The target is the Activator of Hsp90 ATPase homologue 1/2-like C-terminal domain-containing protein from bacteria.

Target sequence: MDELKITTEFDVPPEQVYKAWLSSKLHSEMTGVACEISGKVGGKFRAGDGYIEGVTVELEPNRRIVQKWRSKDFPADAPDSTVEILLFPIDDDGCLFQLFHTGLPAGDGDDYLEGWEEHYLEPMREFFGEFEY

Starting nanobody, numbered sequentially along the chain: EVQLVESGGGLVQAGGSLGLSCSASGLSASTNASGWYRQAPGKQREFVARILKGGEIEYADTVKGRFTISRDNAKNTVYLQMNSLKPEDTAVYYCSSVSFGFFPYWGQGTLVTVSS

Predicted structure:
Amino acid sequence: MDELKITTEFDVPPEQVYKAWLSSKLHSEMTGVACEISGKVGGKFRAGDGYIEGVTVELEPNRRIVQKWRSKDFPADAPDSTVEILLFPIDDDGCLFQLFHTGLPAGDGDDYLEGWEEHYLEPMREFFGEFEY
Amino acid sequence: EVQLVESGGGLVQAGGSLGLSCSASGLSASTNASGWYRQAPGKQREFVARILKGGEIEYADTVKGRFTISRDNAKNTVYLQMNSLKPEDTAVYYCSSVSFGFFPYWGQGTLVTVSS
């Protein structure tokens, strides 16, 4: 089993990040791929034509999301991994974002870290911030 | 920048053969799942063939025994050899590659027309 941790910041409050993560429309807009998300505990989700899929297992409004998560790249006998997202307000208008991804196939942690950066973090920074450059 | 560029499309008679290739840049075809999809006019895009990250190969039932997917790691290129072509195989063929196990990138497509 392998794991990874991401810490970053967004220029929107936690409420907006939480809402976008759990909304089919907003999640699709921020990632640029089609996503179907039930947004409820026990709800299923699919992203990238079902290349990523899973189920939401815990929610704490505007603060915490826990999802079982699986890529088609996982070995057929591998269990689903776990993604835990924690959101903390910073200042009046920002969000500290932490993502813990555990239970990944052994040796794959660095690849999934690059995947989170490329397919989520970079697009999310553009989506939430028009950045003041 | 990730780019996938298909080539090899064209007009071919039923029963003929055609080879497609997909050159990748900005990602490695050998370490990512790569595949071929097709879309006929007025229809949804459908799966044709893929090579998974671990090397396992899958085909749609409609092409098994006629199409062969392969890849050349040195050239960062994925191929689709299409034999015994039928008019029903007429479609735009798209290459796909999934970086880091997340979301597919798509090429712009190459048209294959199979005449009777």

All structures and binding outcomes here are computed predictions, and none has been measured.

The F100R/F102I/F103R variant is predicted to bind the target far worse than the starting design, which remains the reference. In the binder's CDR3, Phe100 lies against the target's Asp111, Glu114 and Glu118, Phe102 sits among its Trp69, Tyr112, Trp116 and Tyr120, and Phe103 covers its Val33 and Ile52. Without these rings no reliable pose emerges, and the edits' effects cannot be separated.

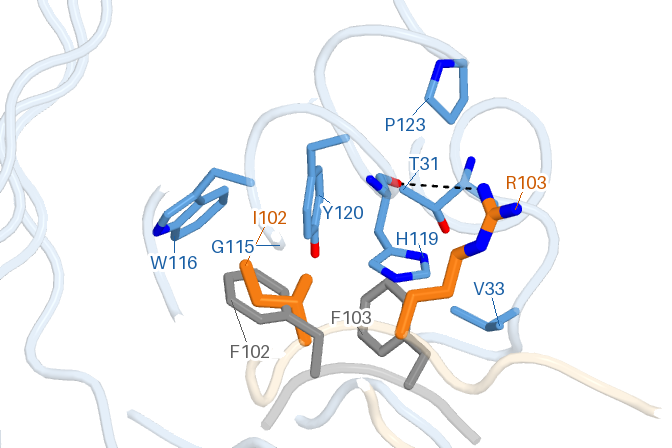
F102I and F103R near target Val33, Trp116 and Tyr120, with old side chains gray, new ones orange and target residues blue. In every panel, a dashed line is a polar contact in that particular model; the text follows the consensus of the predictions, so the two can differ.

A33G with F102M appears strongly detrimental to predicted binding. Binder Ala33 in CDR1 only grazes target Tyr51 and Asp73, so the edit in the aromatic pocket is the likelier cause, although the variant's placement is too uncertain to confirm this.

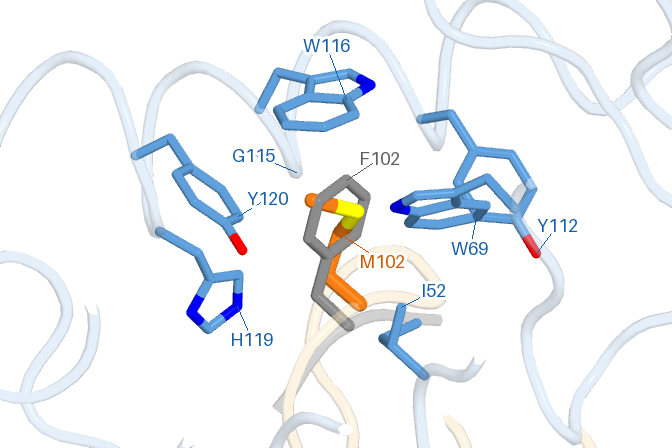
F102M among target Trp69, Tyr112, Trp116 and Tyr120.

Put simply, F102S is expected to make this binder stick far less tightly. The binder no longer settles convincingly on the target, probably because a small polar serine leaves the aromatic pocket unfilled.

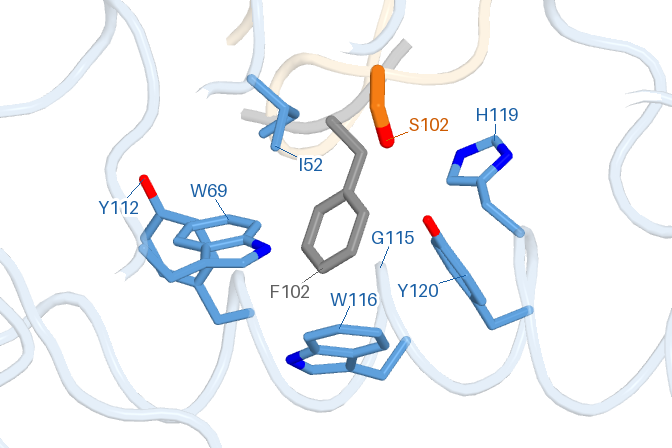
F102S with target Ile52, Trp69 and Trp116.

The predicted effect of F102V on affinity is strongly detrimental, again with no dependable pose. Valine is nonpolar but short and branched, which suggests that the pocket needs reach as well as hydrophobicity.

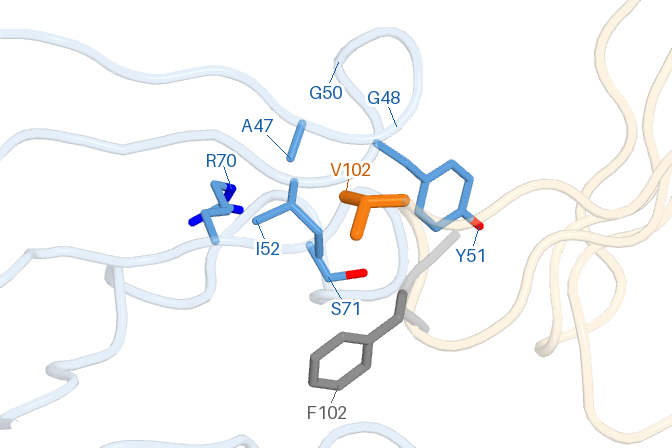
F102V overlaid on the reference pose, near target Tyr51, Ile52 and Ser71.

With K53R and F103R applied, modelled binding is greatly reduced. In the reference, CDR2's Lys53 forms salt bridges with target Asp108 and Asp111, while binder Phe103 covers a largely nonpolar patch. Arginine preserves the charge at the first site and introduces one at the second, but no clear pose shows which matters.

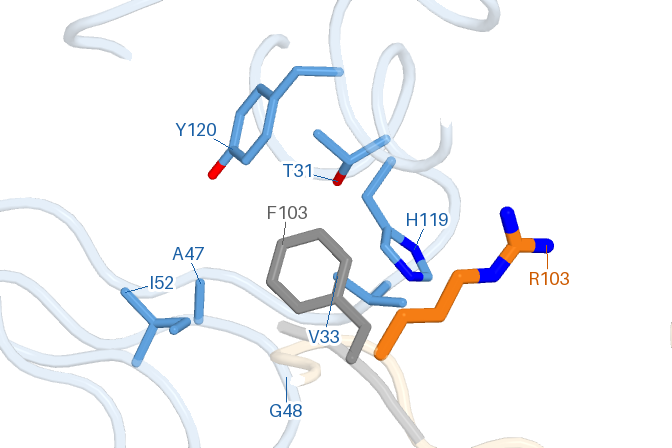
F103R overlaid on the reference pose, near target Val33, Ile52 and His119.

The binder is changed by A33G and G54Y, and a predicted enhancement of binding follows. Binder Gly54 in CDR2 has no lasting contact, whereas Tyr54 rests against target Asp73 and Pro75 and hydrogen-bonds to Asp108. Binder position 33 stays marginal, so the tyrosine's ring and polar tip plausibly supply the gain, though this step does not isolate them. Both edits enter the reference.

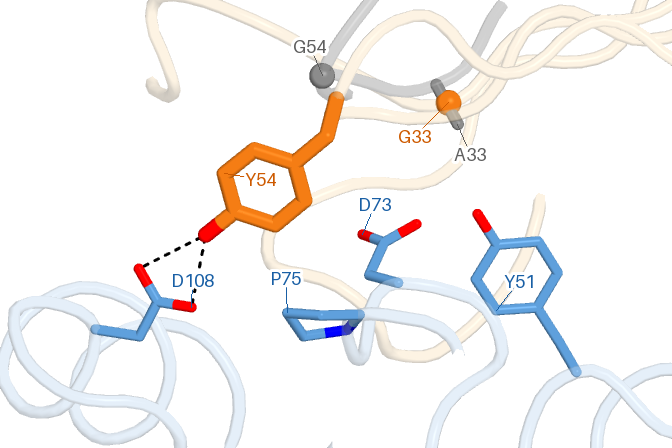
G54Y and A33G with target Tyr51, Asp73, Pro75 and Asp108.

The G33N/F100E variant is predicted to bind far worse. Glutamate at binder position 100 would face the target's acidic Asp111, Glu114 and Glu118, and asparagine adds bulk near its Tyr51 and Asp73. Repulsion is a reasonable guess, but the variant cannot be placed reliably.

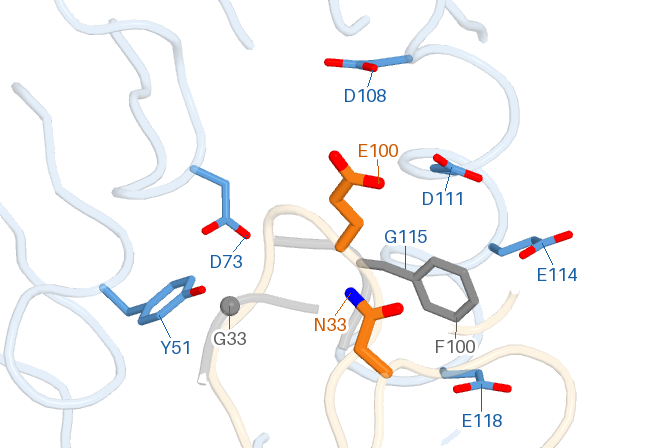
F100E and G33N with target Asp73, Asp111, Glu114 and Glu118.

G101M with P104R appears highly detrimental to computed binding. In the reference, binder Gly101 hydrogen-bonds through its backbone to target Ser71 and Asp73, and binder Pro104 brushes target Gly48. Replacing both a glycine and a proline may reshape CDR3, which could explain why no well-defined complex results.

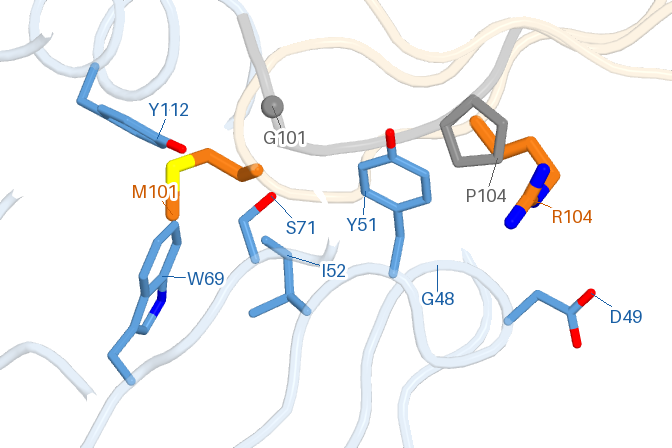
G101M and P104R overlaid on the reference pose, near target Gly48, Tyr51 and Ser71.

In short, F103L makes the modelled binder stick far less tightly. Leucine keeps the contacts with target Thr31, Val33 and Ala47 but loses Gly48, Ile52, His119 and Tyr120. Binder Ser99 also loses its hydrogen bond to target Glu118, and new packing of binder Tyr37 against target Asp49 apparently does not compensate. Leucine seems too short to reach the helix bearing target His119.

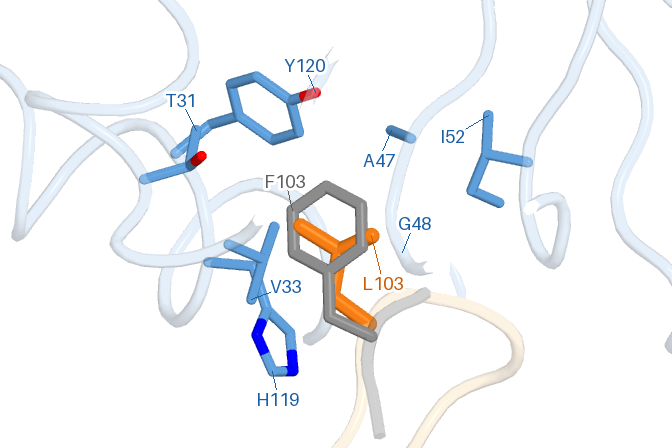
F103L with target Thr31, Val33, Ala47 and His119.

The expected effect of Y54I on affinity is detrimental. Isoleucine retains neither the tyrosine's packing against target Asp73 and Pro75 nor its hydrogen bond to Asp108. The binder shifts, and its Lys53 trades a salt bridge with target Asp108 for one with Glu114. This supports a role for Tyr54 in anchoring CDR2.

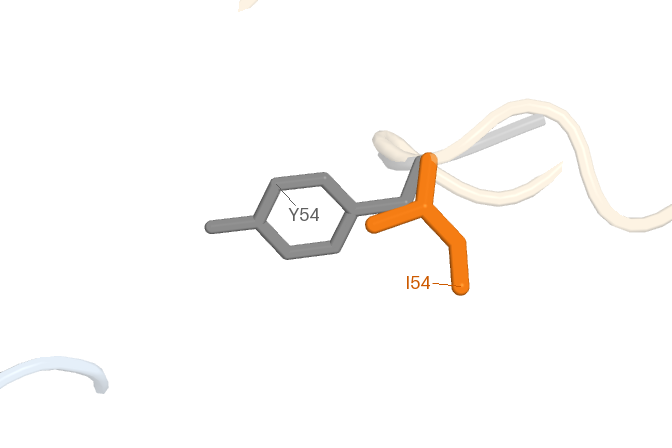
Y54I with the reference binder overlaid on the new pose and no target residue near enough to draw.

With L52N applied, predicted binding is enhanced, and the variant becomes the reference. Binder Leu52 only skims target Tyr51 and Lys72, whereas Asn52 hydrogen-bonds to the Lys72 backbone and lies against Asp73. Nearby, the binder's Arg50, Lys53 and Glu56 gain contacts with target Tyr51, Asp73 and Pro75, respectively, although its Gly101 loses the bond to Asp73. A small amide seems to suit this polar loop better than a hydrocarbon.

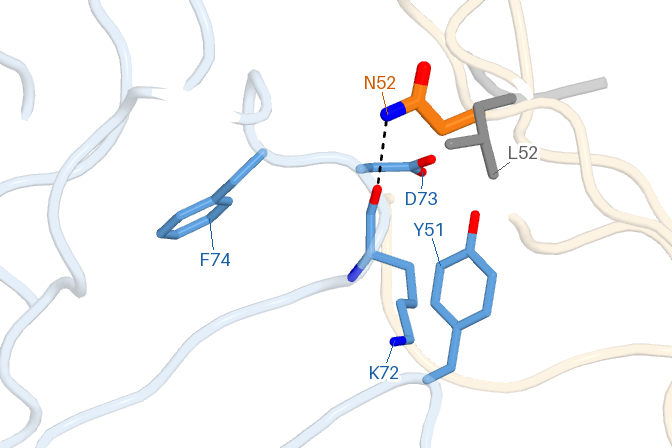
L52N beside target Tyr51, Lys72, Asp73 and Phe74.

F102I appears detrimental to modelled binding. Isoleucine still touches target Trp69, Gly115, Trp116 and Tyr120 but no longer reaches Tyr112 or His119, consistent with a partly filled pocket. CDR3 gains contacts elsewhere, while binder Asn52 and Lys53 lose their hydrogen bonds to the target's Lys72 and Asp73.

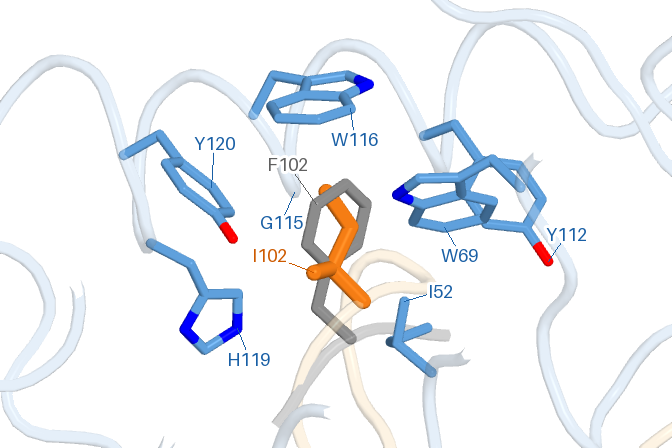
F102I among target Trp69, Tyr112, Trp116 and His119.

Put simply, F100M, F102V and F103W together are predicted to make the binder stick far less tightly. No trustworthy pose replaces the packing of the three phenylalanines. Valine is already unfavorable alone, so this step says little about the methionine or tryptophan.

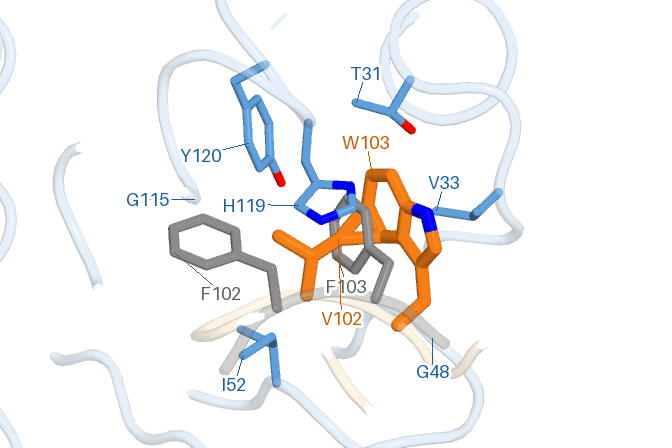
F103W and F102V near target Val33, Ile52, His119 and Tyr120.

The computed effect of K53R on affinity is beneficial, and the edit joins the reference. Like lysine, binder Arg53 lies against target Asp73, bonds to it through the backbone and pairs with Asp111, but the salt bridge to Asp108 is lost. These contacts do not explain the gain.

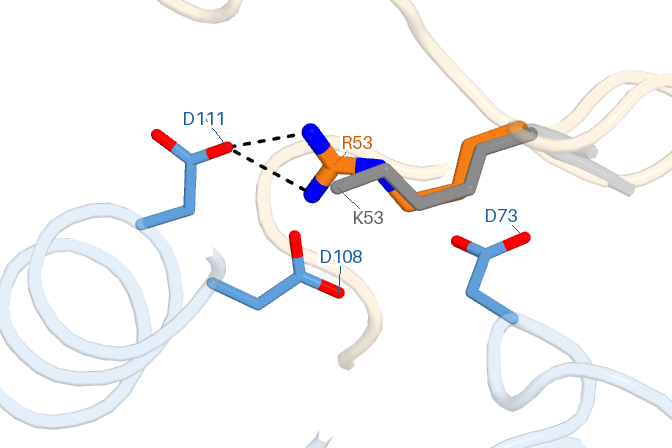
K53R with target Asp73, Asp108 and Asp111.

With F100R and F102Y applied, binding is expected to be greatly reduced. Yet binder Arg100 adds salt bridges to target Asp111, Glu114 and Glu118, and binder Tyr102 keeps the pocket contacts while hydrogen-bonding to target Tyr112 and Trp116. Burying a hydroxyl or stripping water from charged groups may cost more than these bonds return, but the contacts alone do not account for the loss.

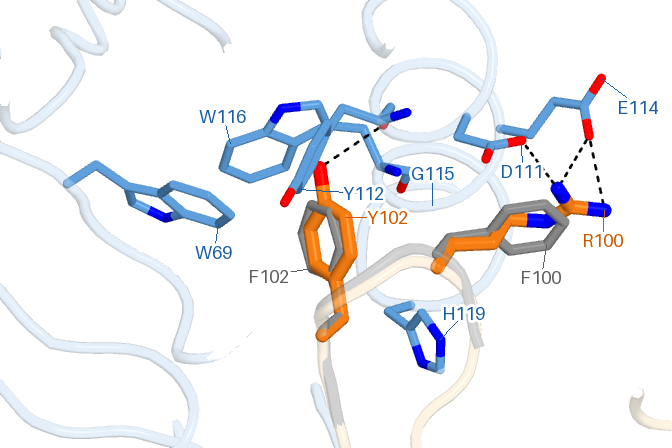
F102Y and F100R with target Asp111, Tyr112, Glu114 and Trp116.

The binder is changed by F100N, F102M and F103R. What follows is enhanced predicted binding, and all three edits enter the reference. Binder Asn100 replaces a ring lying on the acidic helix with hydrogen bonds to target Asp111 and His119. The flexible Met102 reaches all of phenylalanine's pocket partners and adds target Ile52, while Arg103 retains only target Val33 and His119.

Elsewhere, binder Arg53 gains salt bridges to target Asp73 and Asp108, and binder Asn52 bonds to the backbone of target Phe74, although binder Ser99 and Tyr105 lose their bonds to target Glu118. No single edit can be credited. F102M and F103R each appear in earlier unfavorable variants, so their value probably depends on the surrounding sequence.

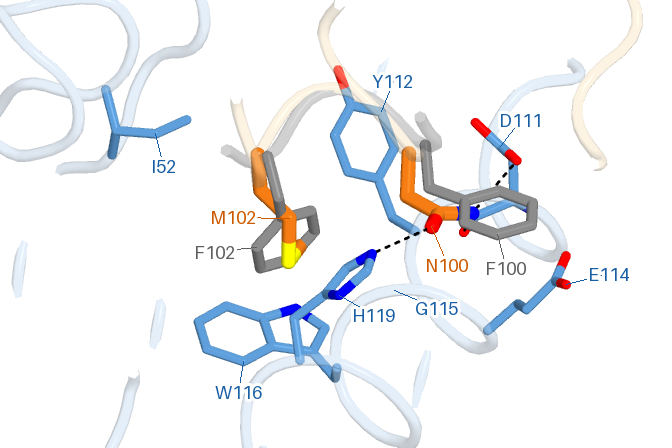
F102M and F100N with target Ile52, Asp111, Trp116 and His119.

The A29I/S99Y/G101R variant is predicted to bind far worse. Binder position 29 makes no steady contact either way, and Tyr99 gives up serine's hydrogen bond to target His119. Arg101 pairs with target Asp108 and Asp111, but its backbone bond moves from target Ser71 to Tyr51, and binder Arg53 and Tyr54 lose contacts with target Asp73. The new arginine may crowd a site that CDR2 already serves.

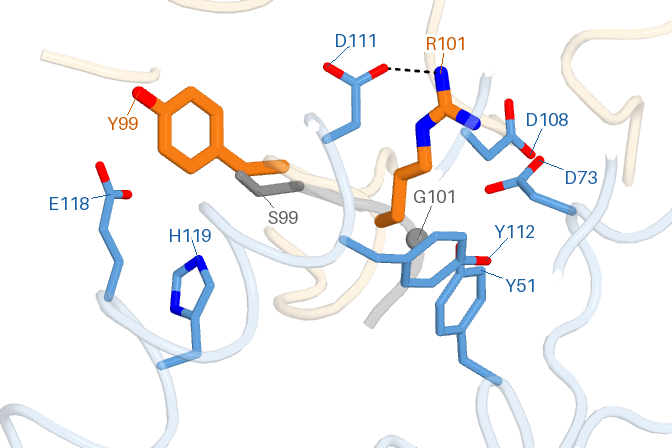
G101R and S99Y with target Tyr51, Asp108, Asp111 and His119.

The best design carries A33G, L52N, K53R, G54Y, F100N, F102M and F103R. It has a confidently modelled interface and is predicted to bind far better than the start.

Final sequence: EVQLVESGGGLVQAGGSLGLSCSASGLSASTNGSGWYRQAPGKQREFVARINRYGEIEYADTVKGRFTISRDNAKNTVYLQMNSLKPEDTAVYYCSSVSNGMRPYWGQGTLVTVSS

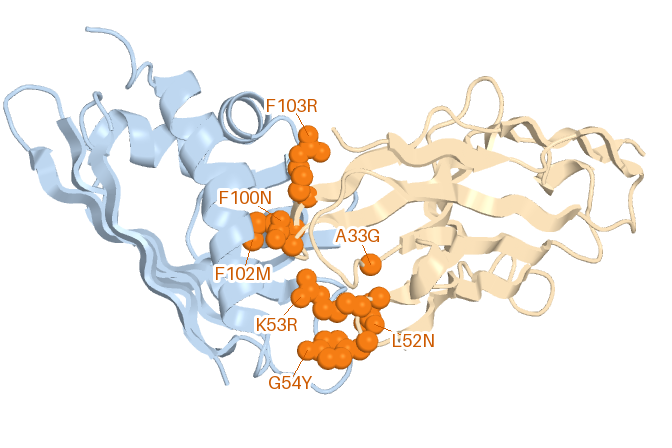
The final complex, with the target pale blue, the binder pale orange and side chains that differ from the start as orange spheres.

The predictions favor a binder that fills the target's aromatic pocket with CDR3 and holds its Lys72 to Ala76 loop with CDR2. Binder position 102 needs a long or large nonpolar side chain: phenylalanine, or methionine in the company of Asn100 and Arg103. Position 103 does best when it reaches both target Val33 and His119, and a neutral residue at 100 suits the acidic helix. In CDR2, the preferred residues are Asn52 for bonds to the loop backbone, Arg53 for the target's aspartates and Tyr54 for combined packing and hydrogen bonding. Binder Ser99 and Gly101 are best kept small, preserving their bonds to target His119 and Ser71.

The predictions disfavor serine, valine or isoleucine at binder position 102, leucine at 103 and isoleucine at 54. Either charge at 100, bulk at 99 or 101 and tyrosine at 102 also fare poorly, though they are tested only in combination. Extra salt bridges do not by themselves ensure better predicted binding, and neighboring CDR3 edits are best judged together.